# Nanobody variants against a bacterial Amphi-Trp domain-containing protein

The target was an Amphi-Trp domain-containing protein from bacteria.

Target sequence: MRQAKTSFRHESLQDSKSIQDFLKAISKGLNKGSLQFSDEDGKIVMKPEGLLNVKLTASQDEAKHVIDLRISWQVDDGEIDKKTLTIS

Starting nanobody, numbered sequentially along the chain: QGQLVESGGGLVQPGGSLRLSCADAGDPFSLSTLAWYRQAPGKERELVARIRIGGSTDYADFVKGRFTISRDNAKSTLYLQMNSLKPEDTAMYYCARLPIISADPNAGYWGQGTRVTVSA

Predicted complex (target, then binder):
Amino acid sequence: MRQAKTSFRHESLQDSKSIQDFLKAISKGLNKGSLQFSDEDGKIVMKPEGLLNVKLTASQDEAKHVIDLRISWQVDDGEIDKKTLTIS
Amino acid sequence: QGQLVESGGGLVQPGGSLRLSCADAGDPFSLSTLAWYRQAPGKERELVARIRIGGSTDYADFVKGRFTISRDNAKSTLYLQMNSLKPEDTAMYYCARLPIISADPNAGYWGQGTRVTVSA
């Protein structure tokens, strides 16, 4: 019995157009209330609902500029506990 | 939009070549793992080749050296160049797209397939 995937990570070099496509996919998921992150190792499904907390940071440090966007929300009893239980 | 259309299959003699294409106008094409699978009569669908977003590729052991997978994100097209074809390569060939981010919790797309027949 496989455990559900609890995290997803992707790192690559992309041009602005590809990053725009990335953001469009996230925007569609927020609109529909469902986001899936997948790779050959498995998938995470998230269902954003209600008011979402957003933390946006834009910084310039030395020769590097960064945009950090964090979107978070609370789920009943922690979604990780539910994912662990649903592997049954 | 989310439709995958394979083309380029056909009848070819052993030792011949074919180039399969898979067209898709889906928005997250550049952010998808793409693959070719095949299914011969009476067998399960099996991976032939995979190409990831960063360009890395995997090939099934039976295919290495004869087939080349490639992608053109600007044209939203996936390719499979098949050389030195053998009768054992006779199968229906499907392209597959797995977006790394999707609004659909069961995202994963298959085309309808294109037939490759290798016989004398």

Every structure and effect described here was predicted by computation, and none was measured.

## Step 1: S102I

The change S102I, in the nanobody's CDR3, was predicted to destabilize the complex. The serine's backbone had been hydrogen bonded to that of target Q36, in a strand. With isoleucine, the binder could not be placed reliably, so the contacts left the loss unexplained. The starting design remained the parent sequence.

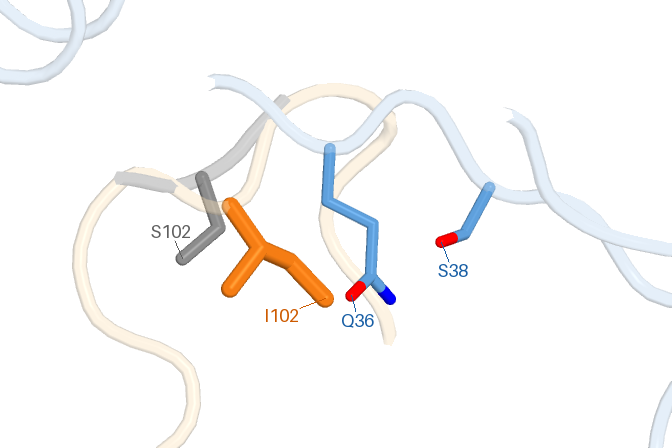
S102I beside target Q36 and S38, with the old side chain in gray, the new one in orange and target residues in blue. Each close-up shows one of several predicted models, with close polar atoms joined by dashes; the text goes by what most predictions agree on, which may be fewer bonds.

## Step 2: N106Y

Predicted affinity decreased with N106Y, also in CDR3. The asparagine had made no consistent contact with the target, yet the tyrosine variant had no well-defined binding mode. The bulky ring may have disturbed the shape of the loop, and it was not kept.

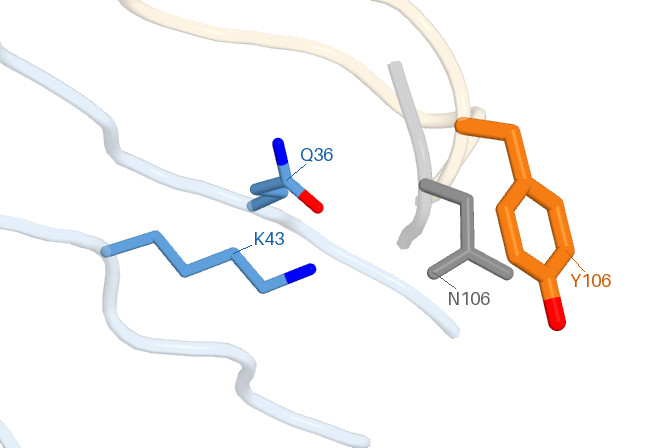
N106Y with target Q36 and K43.

## Step 3: A103D and P105T

The CDR3 changes A103D and P105T were together disfavored by the calculation. Binder A103 had rested against K28 in the target helix, while binder P105 had grazed target Q36. No dependable structure emerged for the variant. Either the added charge or the loss of proline's rigidity could have been responsible, and both changes were dropped.

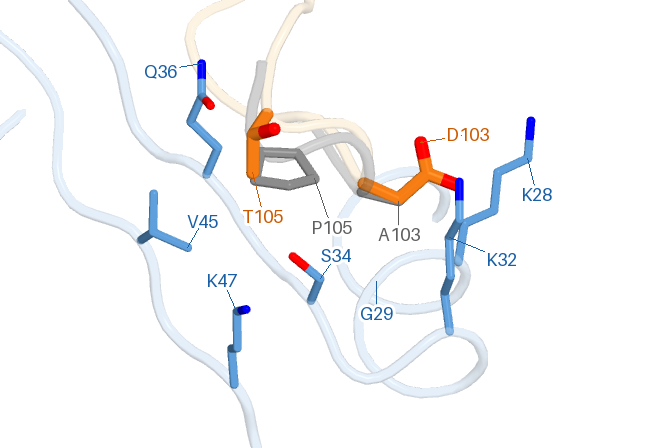
A103D and P105T with target residues including K28, K32 and Q36.

## Step 4: G108E

G108E, in CDR3, was predicted to stabilize the complex. Where glycine had made no persistent contact, glutamate formed a salt bridge with target R2. Binder L98 also came to lie against that arginine, although binder D58 now sat near the similarly charged target E40. The new contacts apparently outweighed any repulsion, and the variant became the parent sequence.

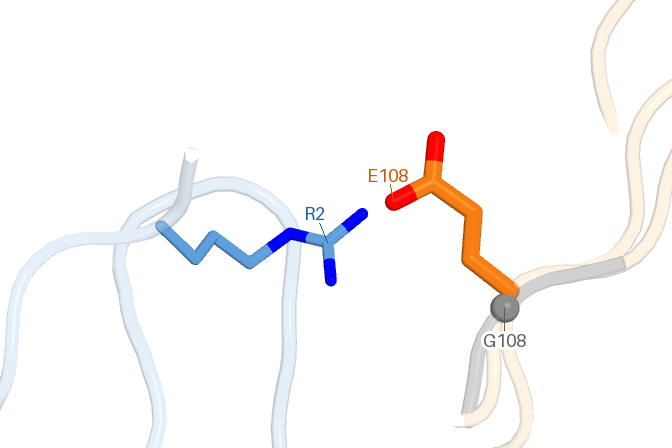
G108E with target R2.

## Step 5: I100S

Computed binding went down with the CDR3 change I100S. Isoleucine had nestled against target F8, H10 and F22 while its backbone paired with that of target S38. The serine variant could not be positioned with confidence and was set aside. A small polar side chain was probably a poor partner for this cluster of aromatic rings.

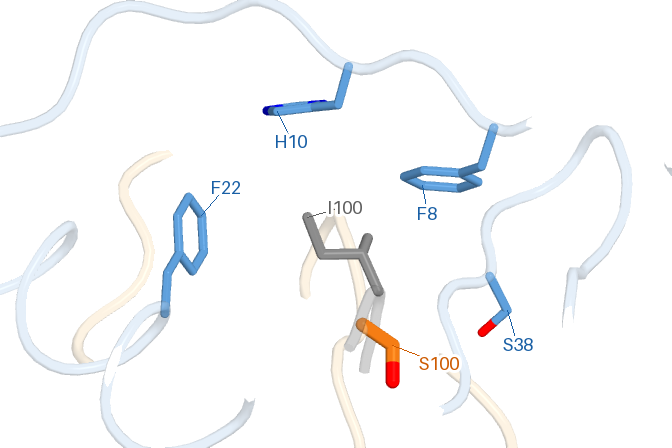
I100S with target F8, H10, F22 and S38.

## Step 6: R52S

In CDR2, R52S was predicted to impair binding. Arginine had lain along target E40 and formed a salt bridge with it. Serine offered neither the reach nor the charge for that pairing, a plausible cause, although the variant's geometry was too uncertain to confirm it. The parent sequence kept its arginine.

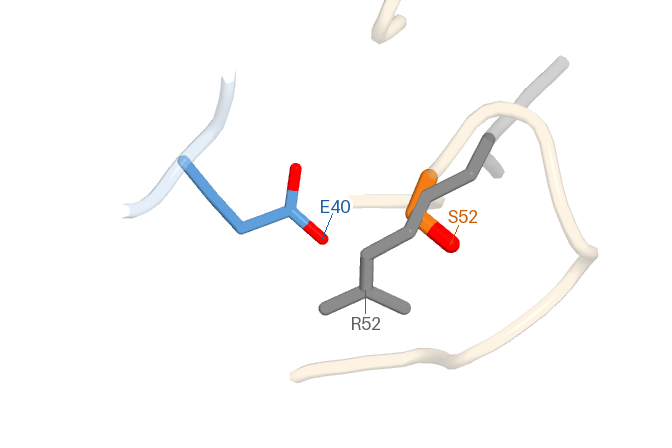
R52S with target E40.

## Step 7: L31Y and A107L

Combining L31Y in CDR1 with A107L in CDR3 left predicted affinity about the same. Tyrosine preserved leucine's contacts with D21 and F22 of the target helix and extended to A25, while binder S30 settled against target S18. At binder position 107, leucine lost alanine's faint contact with target Q36. The effects may have been small or may have cancelled, and neither change was adopted.

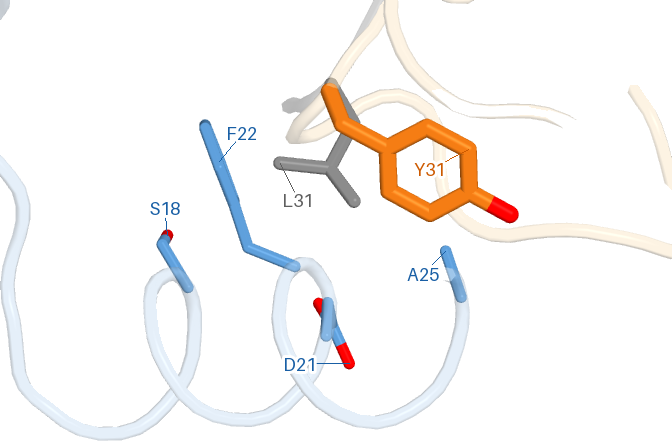
L31Y with target S18, D21, F22 and A25.

## Step 8: R52Y and I100L

The calculation disfavored R52Y combined with I100L. Tyrosine still leaned on target E40 but could not form the salt bridge, whereas leucine retained the contacts of binder I100. Elsewhere, binder L98 lost its packing with target R2, and binder D58 was no longer close to target E40. The missing salt bridge was a likely cause, though this step did not separate the changes. The parent sequence stood.

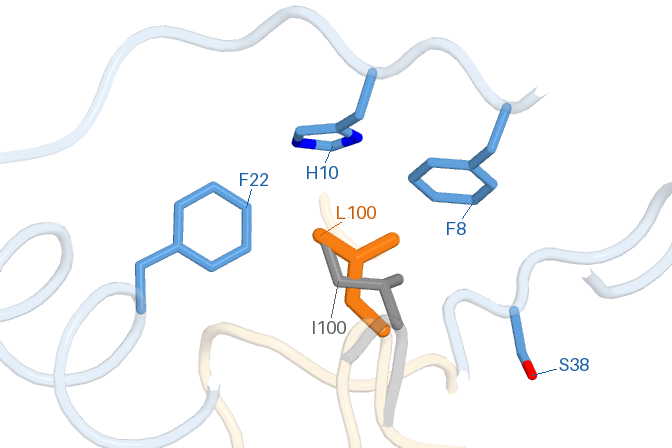
I100L with target F8, H10, F22 and S38.

## Step 9: I100W

With I100W, predicted affinity decreased. Tryptophan met the same target residues as isoleucine, F8, H10 and F22, and kept the backbone hydrogen bond to target S38. Only the like-charge approach of binder D58 to target E40 disappeared, so the contacts did not explain the result. The indole may have been too bulky to fit comfortably, and isoleucine was retained.

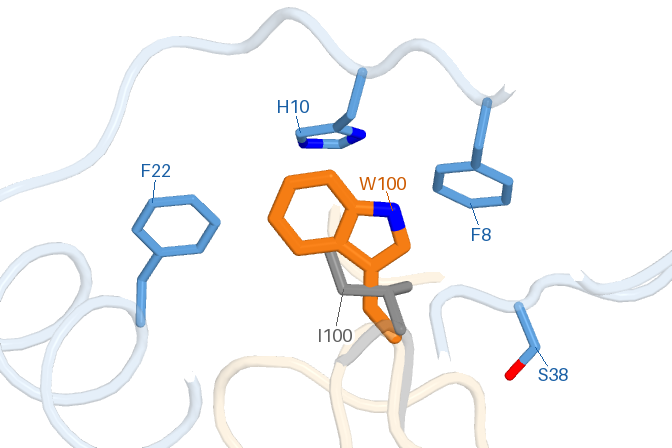
I100W with target F8, H10, F22 and S38.

## Step 10: P28L and L31W

The CDR1 changes P28L and L31W were together predicted to improve binding. Proline had only brushed target D21, whereas leucine packed against D21 and A25 on the target helix. Tryptophan at binder position 31 gave up target D21, kept F22 and reached H10, Q14 and S18, with hydrogen bonding to S18 that included its backbone. Binder S30 also gained a hydrogen bond to target S18, and binder I101 a contact with target L35.

An indole combines a broad packing surface with a hydrogen bond donor, which may have suited this partly polar site. Neither change could be credited alone, and both joined G108E in the parent sequence.

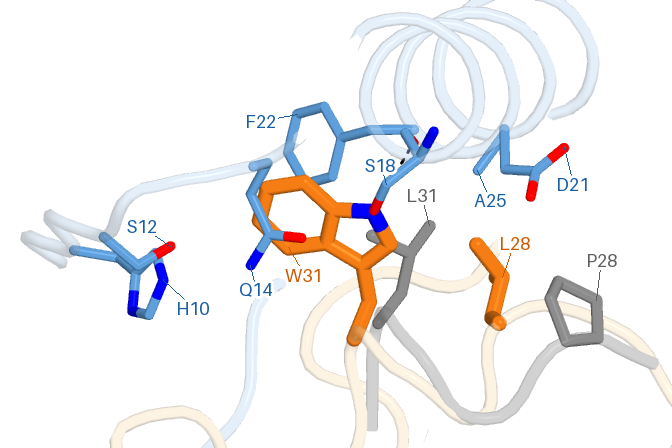
P28L and L31W with target residues including H10, Q14, S18, D21, F22 and A25.

## Step 11: I100L

Made alone in the new parent sequence, I100L left computed binding essentially unchanged. Like isoleucine, leucine lay against target F8, H10 and F22 and paired with the backbone of target S38. This tolerance for an aliphatic side chain of equal size pointed to R52Y as the liability in step 8, although the background differed. The change was not carried forward.

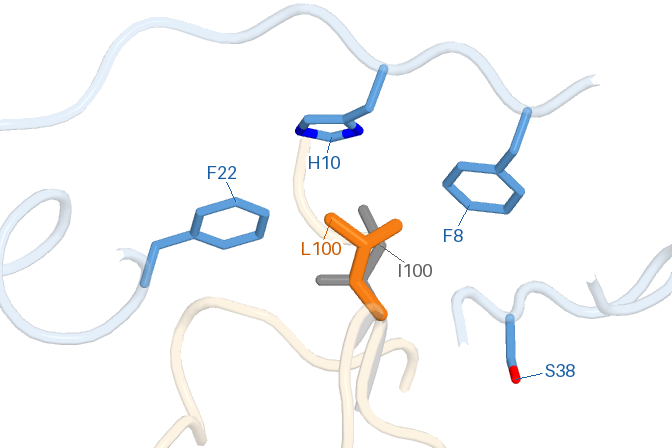
I100L beside target F8, H10, F22 and S38.

## Step 12: S30D

The calculation neither favored nor disfavored S30D in CDR1. Serine's hydrogen bond with target S18 gave way to a glancing contact from aspartate. That bond seemed to contribute little, as is common when water can satisfy the same groups. Serine stayed in the parent sequence.

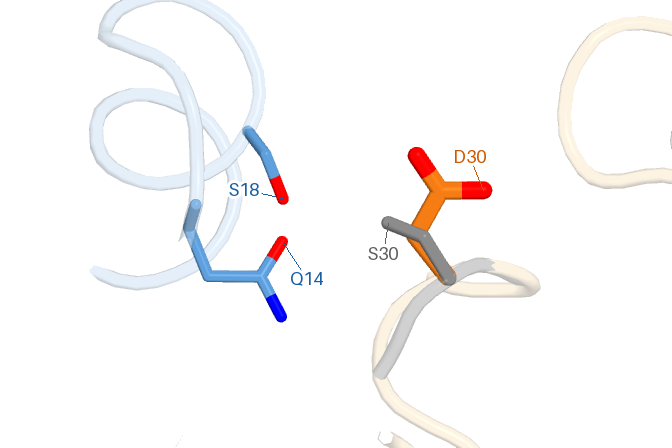
S30D with target Q14 and S18.

## Step 13: L28I and W31V

L28I and W31V together were predicted to destabilize the complex severely. Isoleucine lost leucine's hold on target D21 and A25. Valine touched target D21 and F22 but lacked tryptophan's packing with H10, Q14 and S18 and its hydrogen bonding to S18.

The disturbance spread: binder S30 switched from target S18 to D21, binder I53 gained a backbone hydrogen bond with target Q14, and binder R50 and R52 stopped packing against target E40. The β-branched replacements appeared to seat CDR1 differently on the helix. Their separate shares were unresolved, and both were discarded.

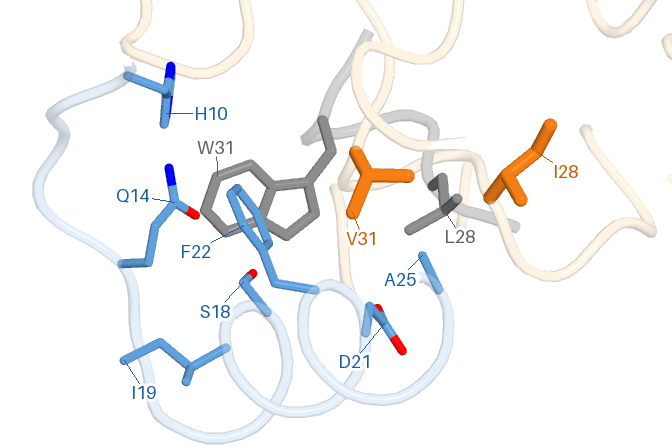
L28I and W31V with target residues including H10, Q14, S18, D21, F22 and A25.

## Step 14: I100V and P105T

Computed binding went down when I100V was paired with P105T. Valine kept target F8 and the backbone bond to target S38 but no longer reached H10 or F22. Threonine only skimmed target Q36, with which proline had made a backbone hydrogen bond in this parent sequence. Binder L98 and E108 also lost their interactions with target R2. Poorer filling of the aromatic site, a shifted CDR3 or both could have accounted for the loss, and neither change was kept.

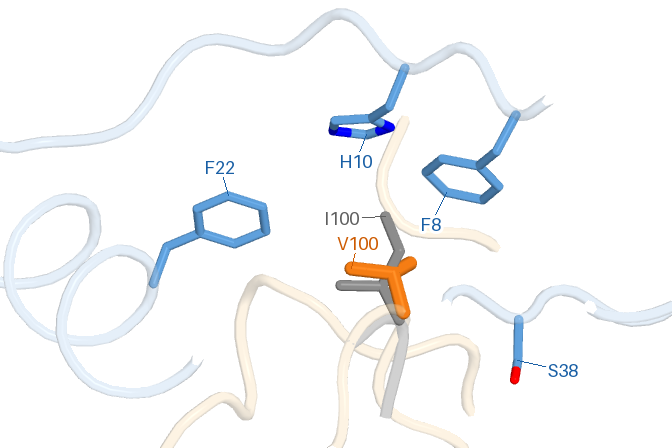
I100V with target F8, H10, F22 and S38.

## Step 15: I53V and A107N

Predicted affinity increased with I53V in CDR2 and A107N in CDR3. Valine maintained isoleucine's packing against target H10. Alanine had made only marginal contact with target R2 and Q36, whereas asparagine hydrogen bonded to Q36 and S38 on the target strand. Matching an amide to these polar residues was the more evident explanation, but a contribution from valine could not be excluded. Both changes entered the parent sequence.

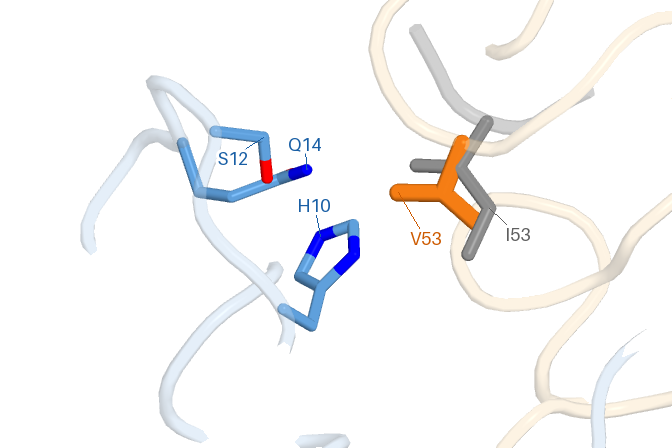
I53V with target H10, S12 and Q14.

## Step 16: L28V and T33V

The CDR1 pair L28V and T33V was predicted to impair binding. At binder position 28, packing with target D21 and A25 dwindled to a light touch on A25. Binder position 33 remained peripheral, grazing target E40 before and both D39 and E40 afterward. The shorter reach at position 28 offered a likely reason, though removing threonine's hydroxyl might also have mattered. The parent sequence was unchanged.

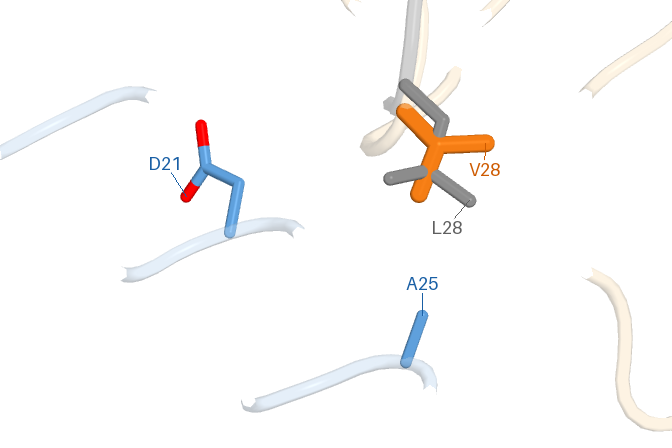
L28V with target D21 and A25.

## Step 17: R52L and I100D

R52L with I100D was strongly disfavored by the calculation, and no trustworthy arrangement of the complex was obtained. Leucine removed the charge that had paired with target E40, while aspartate put a carboxylate where isoleucine had met target F8, H10 and F22. Burying a charge there would probably have been costly, and serine had already been disfavored at each position separately. Both changes were rejected.

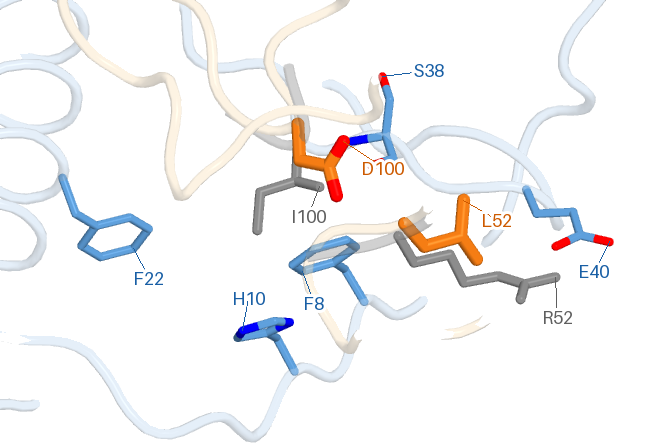
R52L and I100D with target F8, H10, F22, S38 and E40.

## The final design: P28L, L31W, I53V, A107N and G108E

The variant from step 15 ranked best overall. Its predicted binding was far better than that of the starting design, and its interface was modelled with moderate confidence.

Final sequence: QGQLVESGGGLVQPGGSLRLSCADAGDLFSWSTLAWYRQAPGKERELVARIRVGGSTDYADFVKGRFTISRDNAKSTLYLQMNSLKPEDTAMYYCARLPIISADPNNEYWGQGTRVTVSA

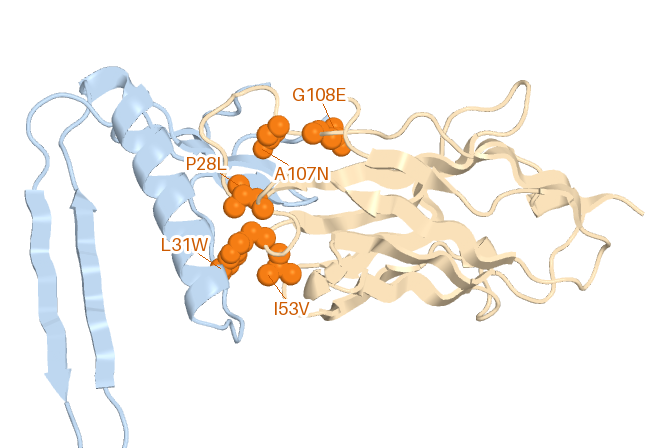
The whole final complex, with the target in pale blue, the binder in pale orange and side chains that differ from the start as orange spheres.

## What the predictions favored

The modelled interface centered on a hydrophobic stretch of CDR3. Binder I100 met target F8, H10 and F22, and binder I101 lay against target F22, A25, I26, L35 and F37, while the backbones of binder I100 and S102 paired with the target strand. Position 100 was best served by isoleucine or leucine. Serine and tryptophan were disfavored there, as were pairs of changes containing valine or aspartate.

Along the target helix, the predictions favored leucine at binder position 28 together with tryptophan at 31, which combined broad packing with hydrogen bonding to target S18. Around this core they favored complementary charges, with binder R52 facing target E40 and binder E108 facing target R2. An amide at binder position 107, within reach of target Q36 and S38, was favored in combination with valine at binder position 53.

The calculations argued against removing the positive charge at binder position 52, and against the combinations that put β-branched residues at 28 or 31. They also disfavored S102I, N106Y and A103D with P105T, which suggested that CDR3 needed to keep its shape as well as its contacts.